Scientist: The target is NADH-quinone oxidoreductase subunit C from Chloroflexota, possibly a single domain of it: MVENNNNGDKSPEEMVTLDEKGQFLEQTVPGLLSSYEIEIGRSSDTLALIIDPKDLLGIFNILKHDSQTYFDFLVCISVVDYIEYIQIVYHLLSTTKQHKLVVKADLDAGQPSISSLTSLWLGADWYEREGHDLFGVWFEGHPNLEPLLLYEGFEGHPGLKSYPLPEYKEW

The starting minibinder has 65 residues: DFKKEILEEFKAAVKSFPGNEEFKERFLKYFKLGFKKIEDEEELRKYKEKLIRNLKEGLEAYENQ

Computed backbone of the complex, before any changes:
Amino acid sequence: MVENNNNGDKSPEEMVTLDEKGQFLEQTVPGLLSSYEIEIGRSSDTLALIIDPKDLLGIFNILKHDSQTYFDFLVCISVVDYIEYIQIVYHLLSTTKQHKLVVKADLDAGQPSISSLTSLWLGADWYEREGHDLFGVWFEGHPNLEPLLLYEGFEGHPGLKSYPLPEYKEW
Amino acid sequence: DFKKEILEEFKAAVKSFPGNEEFKERFLKYFKLGFKKIEDEEELRKYKEKLIRNLKEGLEAYENQ
Repeated sequence: MVENNNNGDKSPEEMVTLDEKGQFLEQTVPGLLSSYEIEIGRSSDTLALIIDPKDLLGIFNILKHDSQTYFDFLVCISVVDYIEYIQIVYHLLSTTKQHKLVVKADLDAGQPSISSLTSLWLGADWYEREGHDLFGVWFEGHPNLEPLLLYEGFEGHPGLKSYPLPEYKEW
Repeated sequence: DFKKEILEEFKAAVKSFPGNEEFKERFLKYFKLGFKKIEDEEELRKYKEKLIRNLKEGLEAYENQ
């Protein structure tokens, strides 16, 4: 049996065939967002956009309200620490069109900030508080970016790879 | 032993909320971190109540999008 060699070569995930709804989005979204610089990719079997963080609100306003996209539901926000930069990953769903979209934005690791989506989706509130709490991302315009998970007086952002692990007593 | 009592109350409360198991797991993980560091009973109870309230409010906001 030949061993499975996943030695870090470029992943073919960005070339996965999209279903019919994903193909519709691939054909439609570039036109809708023609005033913005976007990069088209894949996240597994789902269409993905890579955007400049400064364009977040403009792009997401279109994605939520345009009749062809109607992304009315924010499924989740994930924060990924790549050390040299922090990537925010947004998962959107249209409950009426039954199609999904992934949007990614890369933030400067030294001062990670991006606009809050709380004006567009209620569900953004707690994901953004979590991202701030655990990773230190500043969500501009969030009405109350108080800690979600960490106790009062906690120092640092324990979601970061640079955050020190607890020392073990081995003596 | 008030710390064990508080921890079991938190676990029971988290388990009682429906949905989003990954999010509930993060609440448990970080409560346990504070549980190890907070020695004052009143401070630990306030932290427990804060997290339970945050979890409840977040699940409601998610479901009401």

Where do they meet?

Colleague: The binder's second and third helices cover a largely hydrophobic target surface: helical residues including Trp126, Tyr127 and Glu130, strand residues Phe73 to Val75, and the loop around Leu148 to Tyr151. All structures and outcomes here are computed, with no experimental backing.

Scientist: Take L33I in helix 2 with A61E in helix 3. If built, would that variant bind better than the start?

Colleague: Most likely, by the predictions, and it becomes the current lead. Ile33 only grazes target Phe154, which leucine rested against. Glu61 reaches farther than alanine and lies against target Leu122 and Asp125. That added contact may outweigh the like charges, but neither substitution is tested alone.

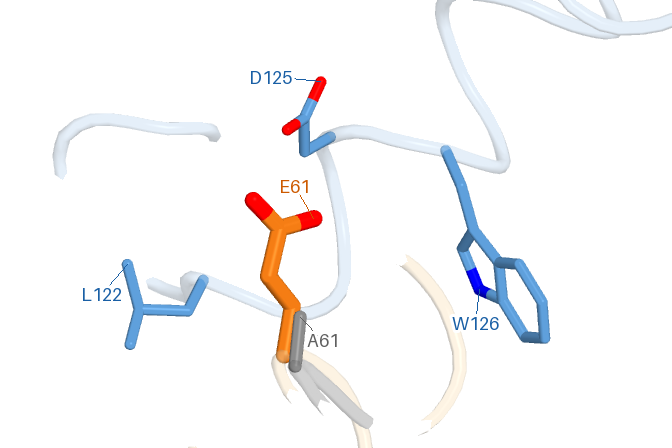
A61E, with the old side chain gray, the new one orange, and target Leu122, Asp125 and Trp126 blue. Here and below, any dashes link polar atoms that lie close in one sampled model; the description keeps to bonds found in a majority of the models.

Scientist: Is a variant with F23Y in helix 2 and Q65G at the C-terminus a poorer binder than the current lead?

Colleague: Yes, it is predicted to be far poorer. Tyr23 hydrogen-bonds to target Glu130 but loses Leu148. Gln65 lay against target Phe73, Leu74 and Leu122 and hydrogen-bonded to the backbone of Leu74 and Gly123. Glycine keeps neither bond, which plausibly frees that end of the binder.

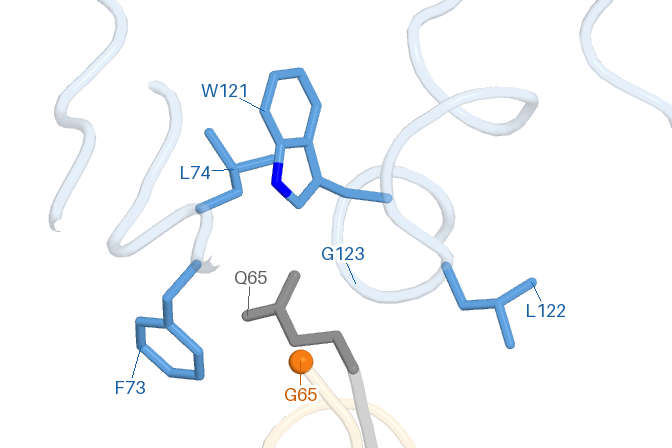
Q65G beside target Phe73, Leu74, Trp121, Leu122 and Gly123.

Scientist: Does K37F, at the end of helix 2, hold the target more tightly?

Colleague: Seemingly not; its modelled grip loosens. Lys37 lay along target Tyr151, whereas the phenylalanine meets Pro166 instead. A lysine's long carbon chain can cover an aromatic ring, and the new contact may not replace that.

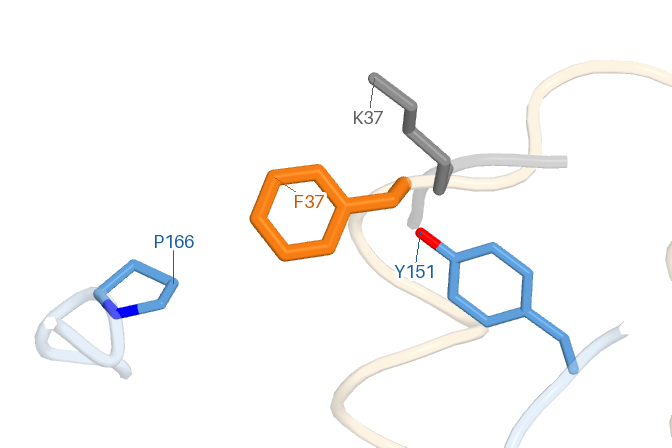
K37F with target Tyr151 and Pro166.

Scientist: Would the neighboring K36G count as affinity-maturing?

Colleague: No, predicted affinity erodes. Lys36 only brushed target Glu170, and glycine only brushes Trp171, though binder Phe23 also loses Tyr127. The local contacts explain little; glycine may destabilize the helix.

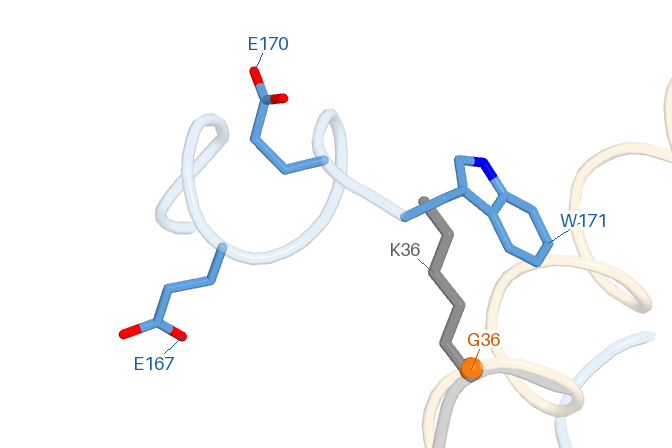
K36G near target Glu167, Glu170 and Trp171.

Scientist: Does K36E, together with G58F in helix 3, damage binding?

Colleague: It does; computed binding suffers badly. Glu36 makes only a glancing contact with target Tyr168. Phe58 presses against target Trp126 and Tyr127, where glycine hardly reached, but binder Phe23 and Leu59 both lose Trp126. The new ring may crowd out its neighbors.

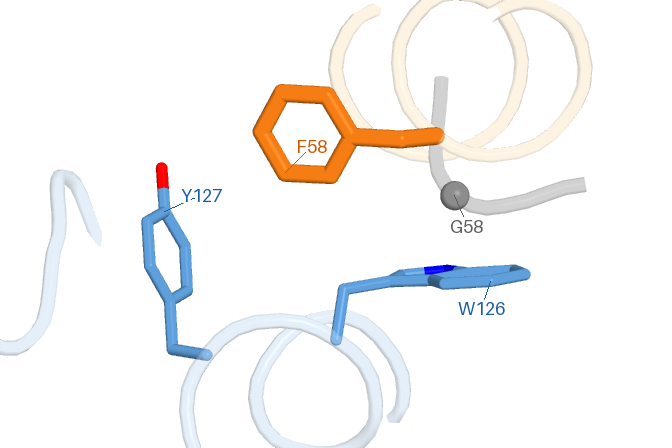
G58F against target Trp126 and Tyr127.

Scientist: Suppose F23I and K37F were built together. Would that beat the current lead?

Colleague: Most likely, yes, according to the model, and both are carried forward. Ile23 keeps target Trp126 and Tyr127 while giving up Glu130 and Leu148. Phe37 just skims Tyr151. Since K37F alone fared worse, the gain points to Ile23, at least in this pairing. A smaller, branched side chain may fit better beside those rings.

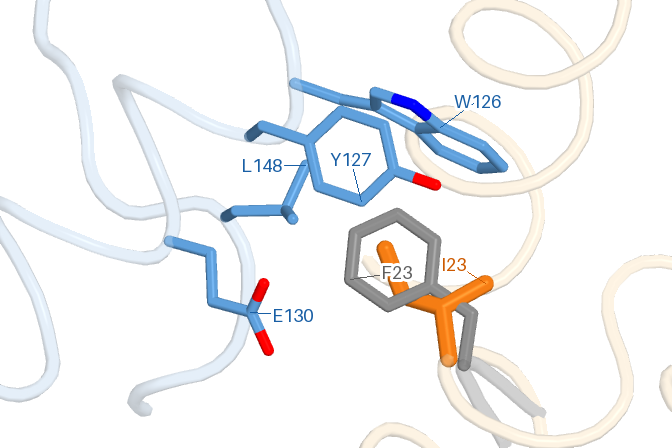
F23I with target Trp126, Tyr127, Glu130 and Leu148.

Scientist: Is the variant with R26F and F37W, both in helix 2, a poorer binder?

Colleague: Yes, far poorer in prediction, and its placement is too uncertain to describe new contacts. Arg26 formed a salt bridge with target Glu130, which phenylalanine cannot do. That is a plausible cause, though the bulkier Trp37 could contribute.

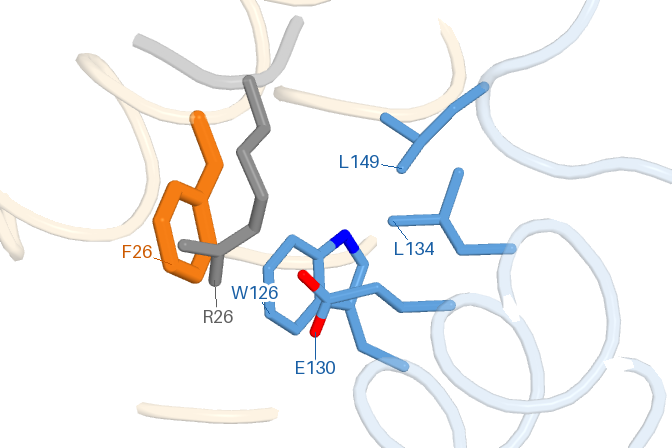
R26F with target Trp126, Glu130, Leu134 and Leu149.

Scientist: Does E43A, in helix 3, tighten the hold?

Colleague: Seemingly yes; the predicted grip tightens, making this the current lead. Neither glutamate nor alanine has a lasting target contact there, although binder Phe27 now reaches Trp126. Alanine favors helices and removes a charge, so the effect may be indirect. The contacts leave it largely unexplained.

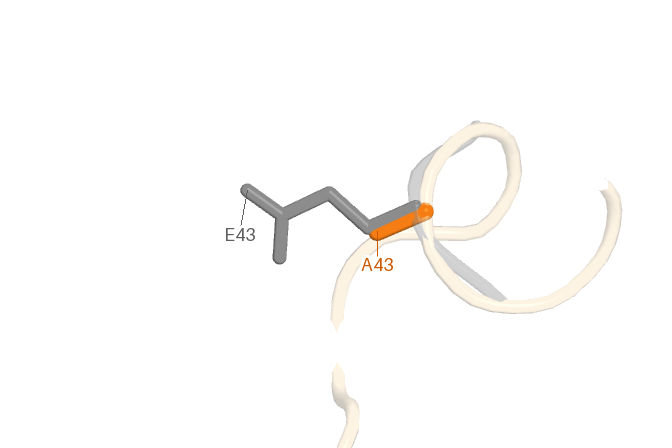
E43A, with no target residue close enough to be drawn.

Scientist: Would Y30R in helix 2 with L59H in helix 3 mature affinity?

Colleague: No, modelled affinity drops sharply. Tyr30 covered target Leu134, Leu149, Leu150 and Pro158, and arginine retains only the first two. His59 loses the leucine's contact with Trp126. Both put polar groups on hydrophobic surface, a likely cost.

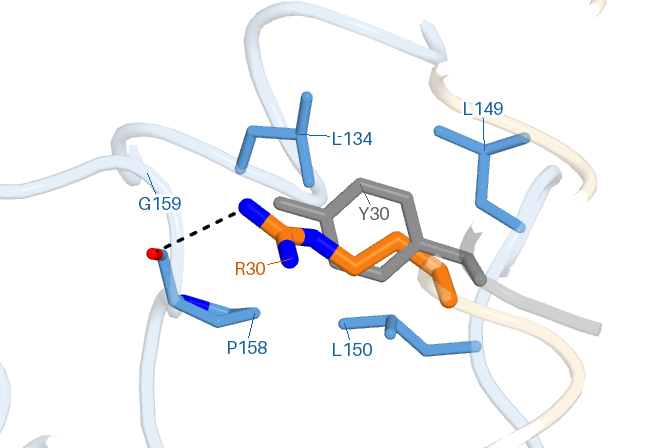
Y30R with target Leu134, Leu149, Leu150, Pro158 and Gly159.

Scientist: Does L51V, in helix 3, harm binding?

Colleague: It does, severely, in the prediction. Leu51 sat against target Leu149, while the shorter valine scarcely reaches it or Leu148. The binder shifts, and its Ile23 loses Tyr127. Leucine's reach and shape seem to help seat the helix.

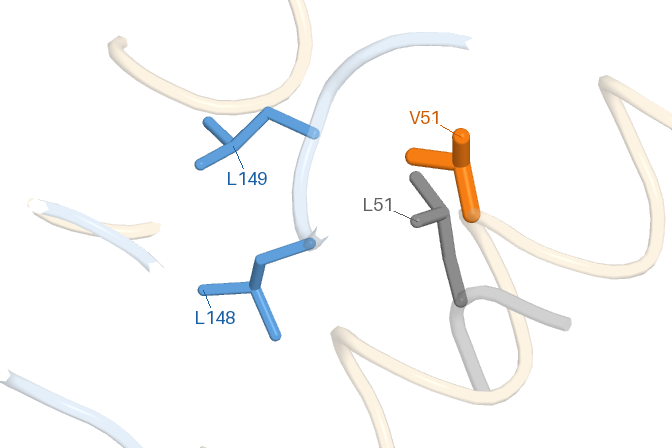
L51V beside target Leu148 and Leu149.

Scientist: If built, would G58A with E61D, both in helix 3, outdo the current lead?

Colleague: Probably not; it is expected to fall far short. Ala58 gains contact with target Trp126, and Asp61 keeps Leu122 while withdrawing from Asp125. That looks harmless locally, but binder Asn20 loses Trp126 and Tyr30 loses Leu150. Both replacements of Gly58 accompany large losses, so space there may be tight, though each came with a second substitution.

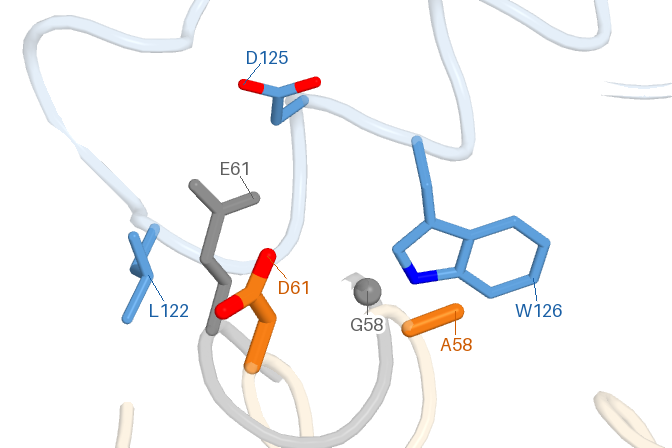
E61D and G58A with target Leu122, Asp125 and Trp126.

Scientist: Is G34L in helix 2 with L51I a poorer binder?

Colleague: Yes, much poorer, as computed. Gly34 lay just within reach of target Tyr151; leucine meets Leu150 and Phe154, while binder Tyr30 loses Leu150. Ile51 still touches Leu149. The added bulk may displace the tyrosine, or position 51 may disfavor branching near the backbone, which isoleucine shares with valine.

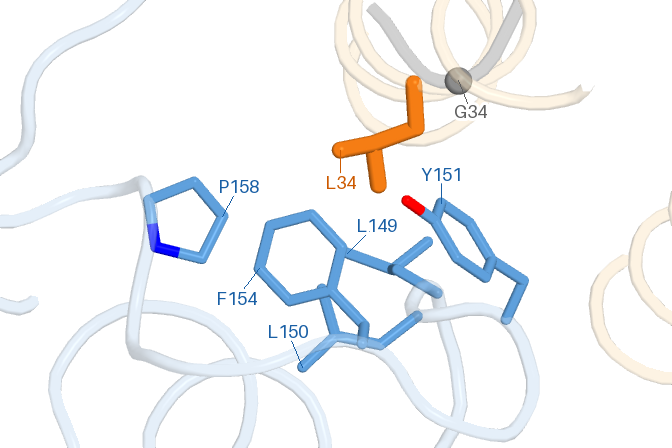
G34L, with the old binder laid onto the new pose, near target Leu149, Leu150, Tyr151, Phe154 and Pro158.

Scientist: Do N64T and Q65L, at the C-terminal end, give a firmer hold?

Colleague: Seemingly not; the modelled grip loosens greatly and the binder moves. Thr64 loses a faint contact with target Leu122. Leu65 keeps only Phe73 and makes neither of glutamine's backbone hydrogen bonds. Glycine lost them too, suggesting that this position needs a polar tip.

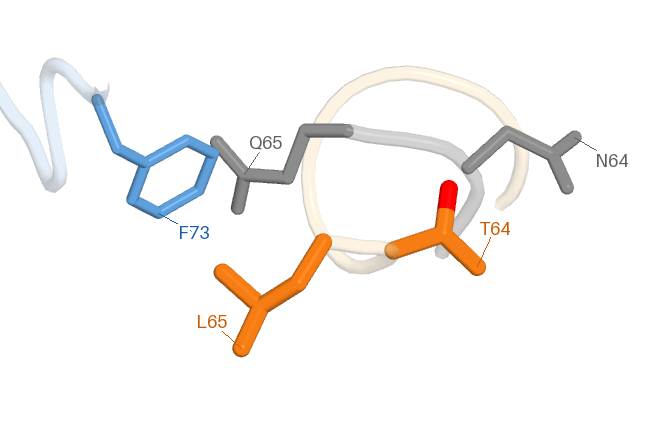
Q65L and N64T, with the old binder laid onto the new pose, near target Phe73.

Scientist: Would Y30H with I33Q, in helix 2, be affinity-maturing?

Colleague: No, predicted affinity erodes markedly. His30 keeps target Leu134 and Leu149 but trades Leu150 and Pro158 for Trp171. Gln33, replacing a barely engaged isoleucine, touches Trp171 and hydrogen-bonds to the Lys169 backbone. Those contacts near the target's tail apparently cannot replace tyrosine's coverage of the loop.

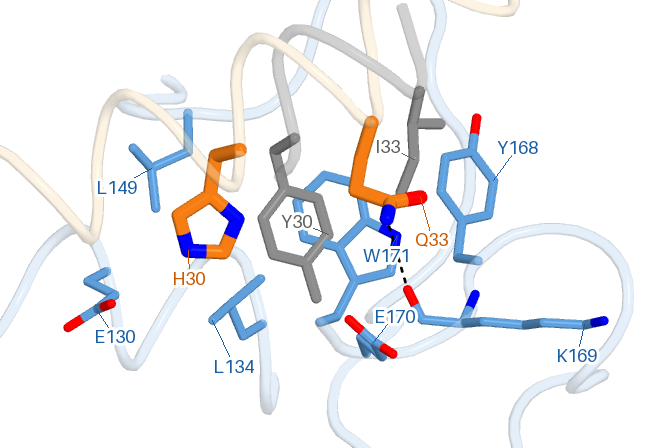
Y30H and I33Q with target residues including Leu134, Leu149, Lys169 and Trp171.

Scientist: Does I23V with R26H, again in helix 2, damage binding?

Colleague: It does; predicted binding suffers. Val23 retains target Trp126 and Tyr127, and His26 offers Glu130 a hydrogen bond in place of the salt bridge. The missing charge pair may be responsible, though valine's smaller surface could also matter.

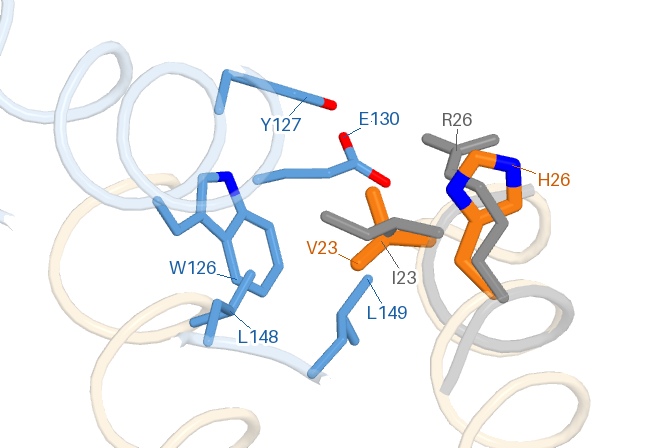
I23V and R26H with target residues including Trp126, Tyr127 and Glu130.

Scientist: Would a variant built with N54W and L55Y, in helix 3, beat the current lead?

Colleague: Probably not; the model puts it far behind. Asn54 hydrogen-bonded to target Arg129 and the Leu148 backbone. Trp54 touches both residues and Trp126, but makes neither bond. Tyr55 loses leucine's contact with Trp126, and the pose changes. Two large rings may not fit here.

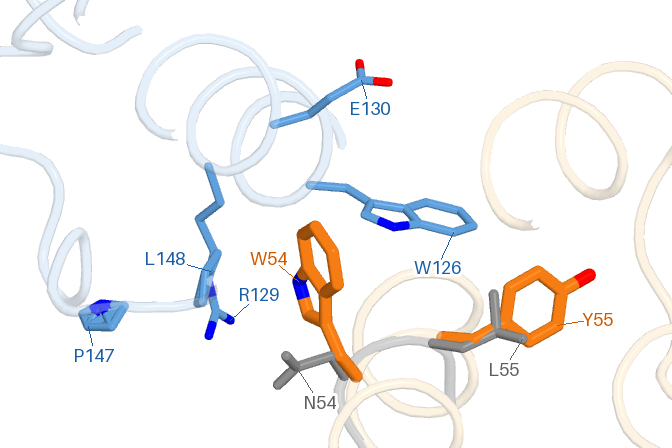
N54W and L55Y with target residues including Trp126, Arg129 and Leu148.

Scientist: Does F27Y, in helix 2, make a poorer binder?

Colleague: Yes, a far poorer one in prediction. Phe27 nestled among target Trp126, Leu148 and Leu149. Tyrosine hydrogen-bonds to Trp126 but loses Leu148, and binder Asn54 loses its bond to Arg129. A single added hydroxyl seems to disturb this hydrophobic cluster.

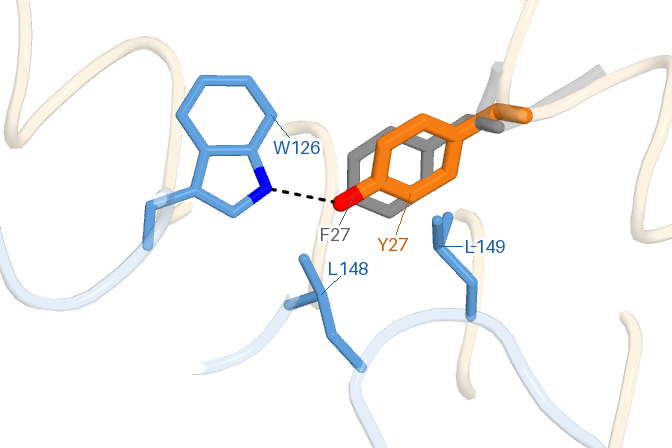
F27Y with target Trp126, Leu148 and Leu149.

Scientist: Does K36L in helix 2 with Y62R in helix 3 grip more tightly?

Colleague: Seemingly not; the computed grip is much looser. Leu36 reaches target Pro166 and Tyr168, where lysine had no lasting contact. Tyr62 lay among target Phe73, Val75, Trp126 and Tyr127 and hydrogen-bonded to the Val75 backbone. Arginine touches and bonds to Tyr127 alone, probably filling that pocket poorly.

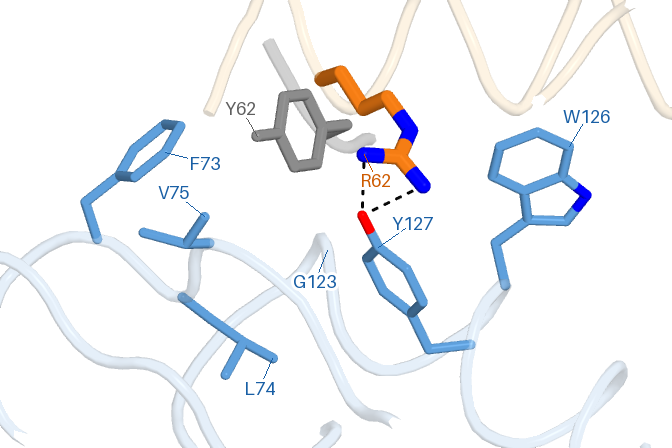
Y62R with target residues including Phe73, Val75, Trp126 and Tyr127.

Scientist: Which design comes out best overall?

Colleague: The one carrying F23I, L33I, K37F, E43A and A61E. It is predicted to bind far better than the start, with a confidently modelled interface: DFKKEILEEFKAAVKSFPGNEEIKERFLKYFKIGFKFIEDEEALRKYKEKLIRNLKEGLEEYENQ

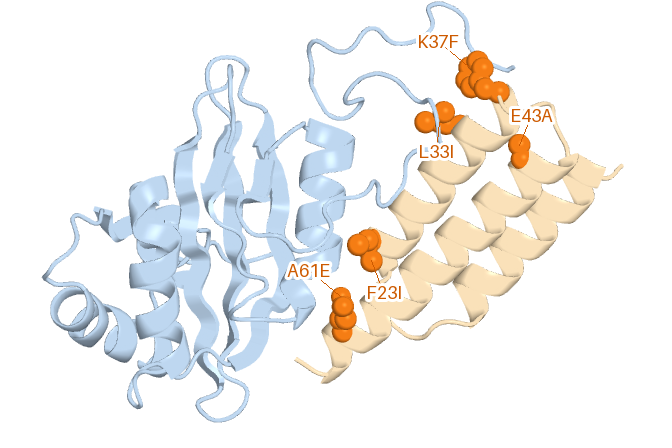
The final complex, with the target pale blue, the binder pale orange and side chains that differ from the start as orange spheres.

Scientist: What does this target want from a binder?

Colleague: The predictions favor closely fitted hydrophobic side chains. Binder Ile23, Phe27, Leu55 and Leu59 surround target Trp126, while Phe27, Tyr30, Tyr47 and Leu51 cover the loop from Leu148 to Tyr151. Tyr62 fills the pocket by target Phe73 and Val75.

They also favor specific polar partners: binder Arg26 for target Glu130, Asn54 for Arg129 and the Leu148 backbone, and Gln65 for the backbone of Leu74 and Gly123. Glutamate at binder position 61 and alanine at 43 belong to the favored design, for less certain reasons.

They disfavor a hydroxyl at binder position 27, valine at 51 and glycine at 36. With less certainty, because the substitutions came in pairs, they also disfavor replacing Tyr30 or Tyr62 with arginine, or adding bulk at 34, 54 or 58. New contacts near the target's tail rarely seem to repay lost ones at the center.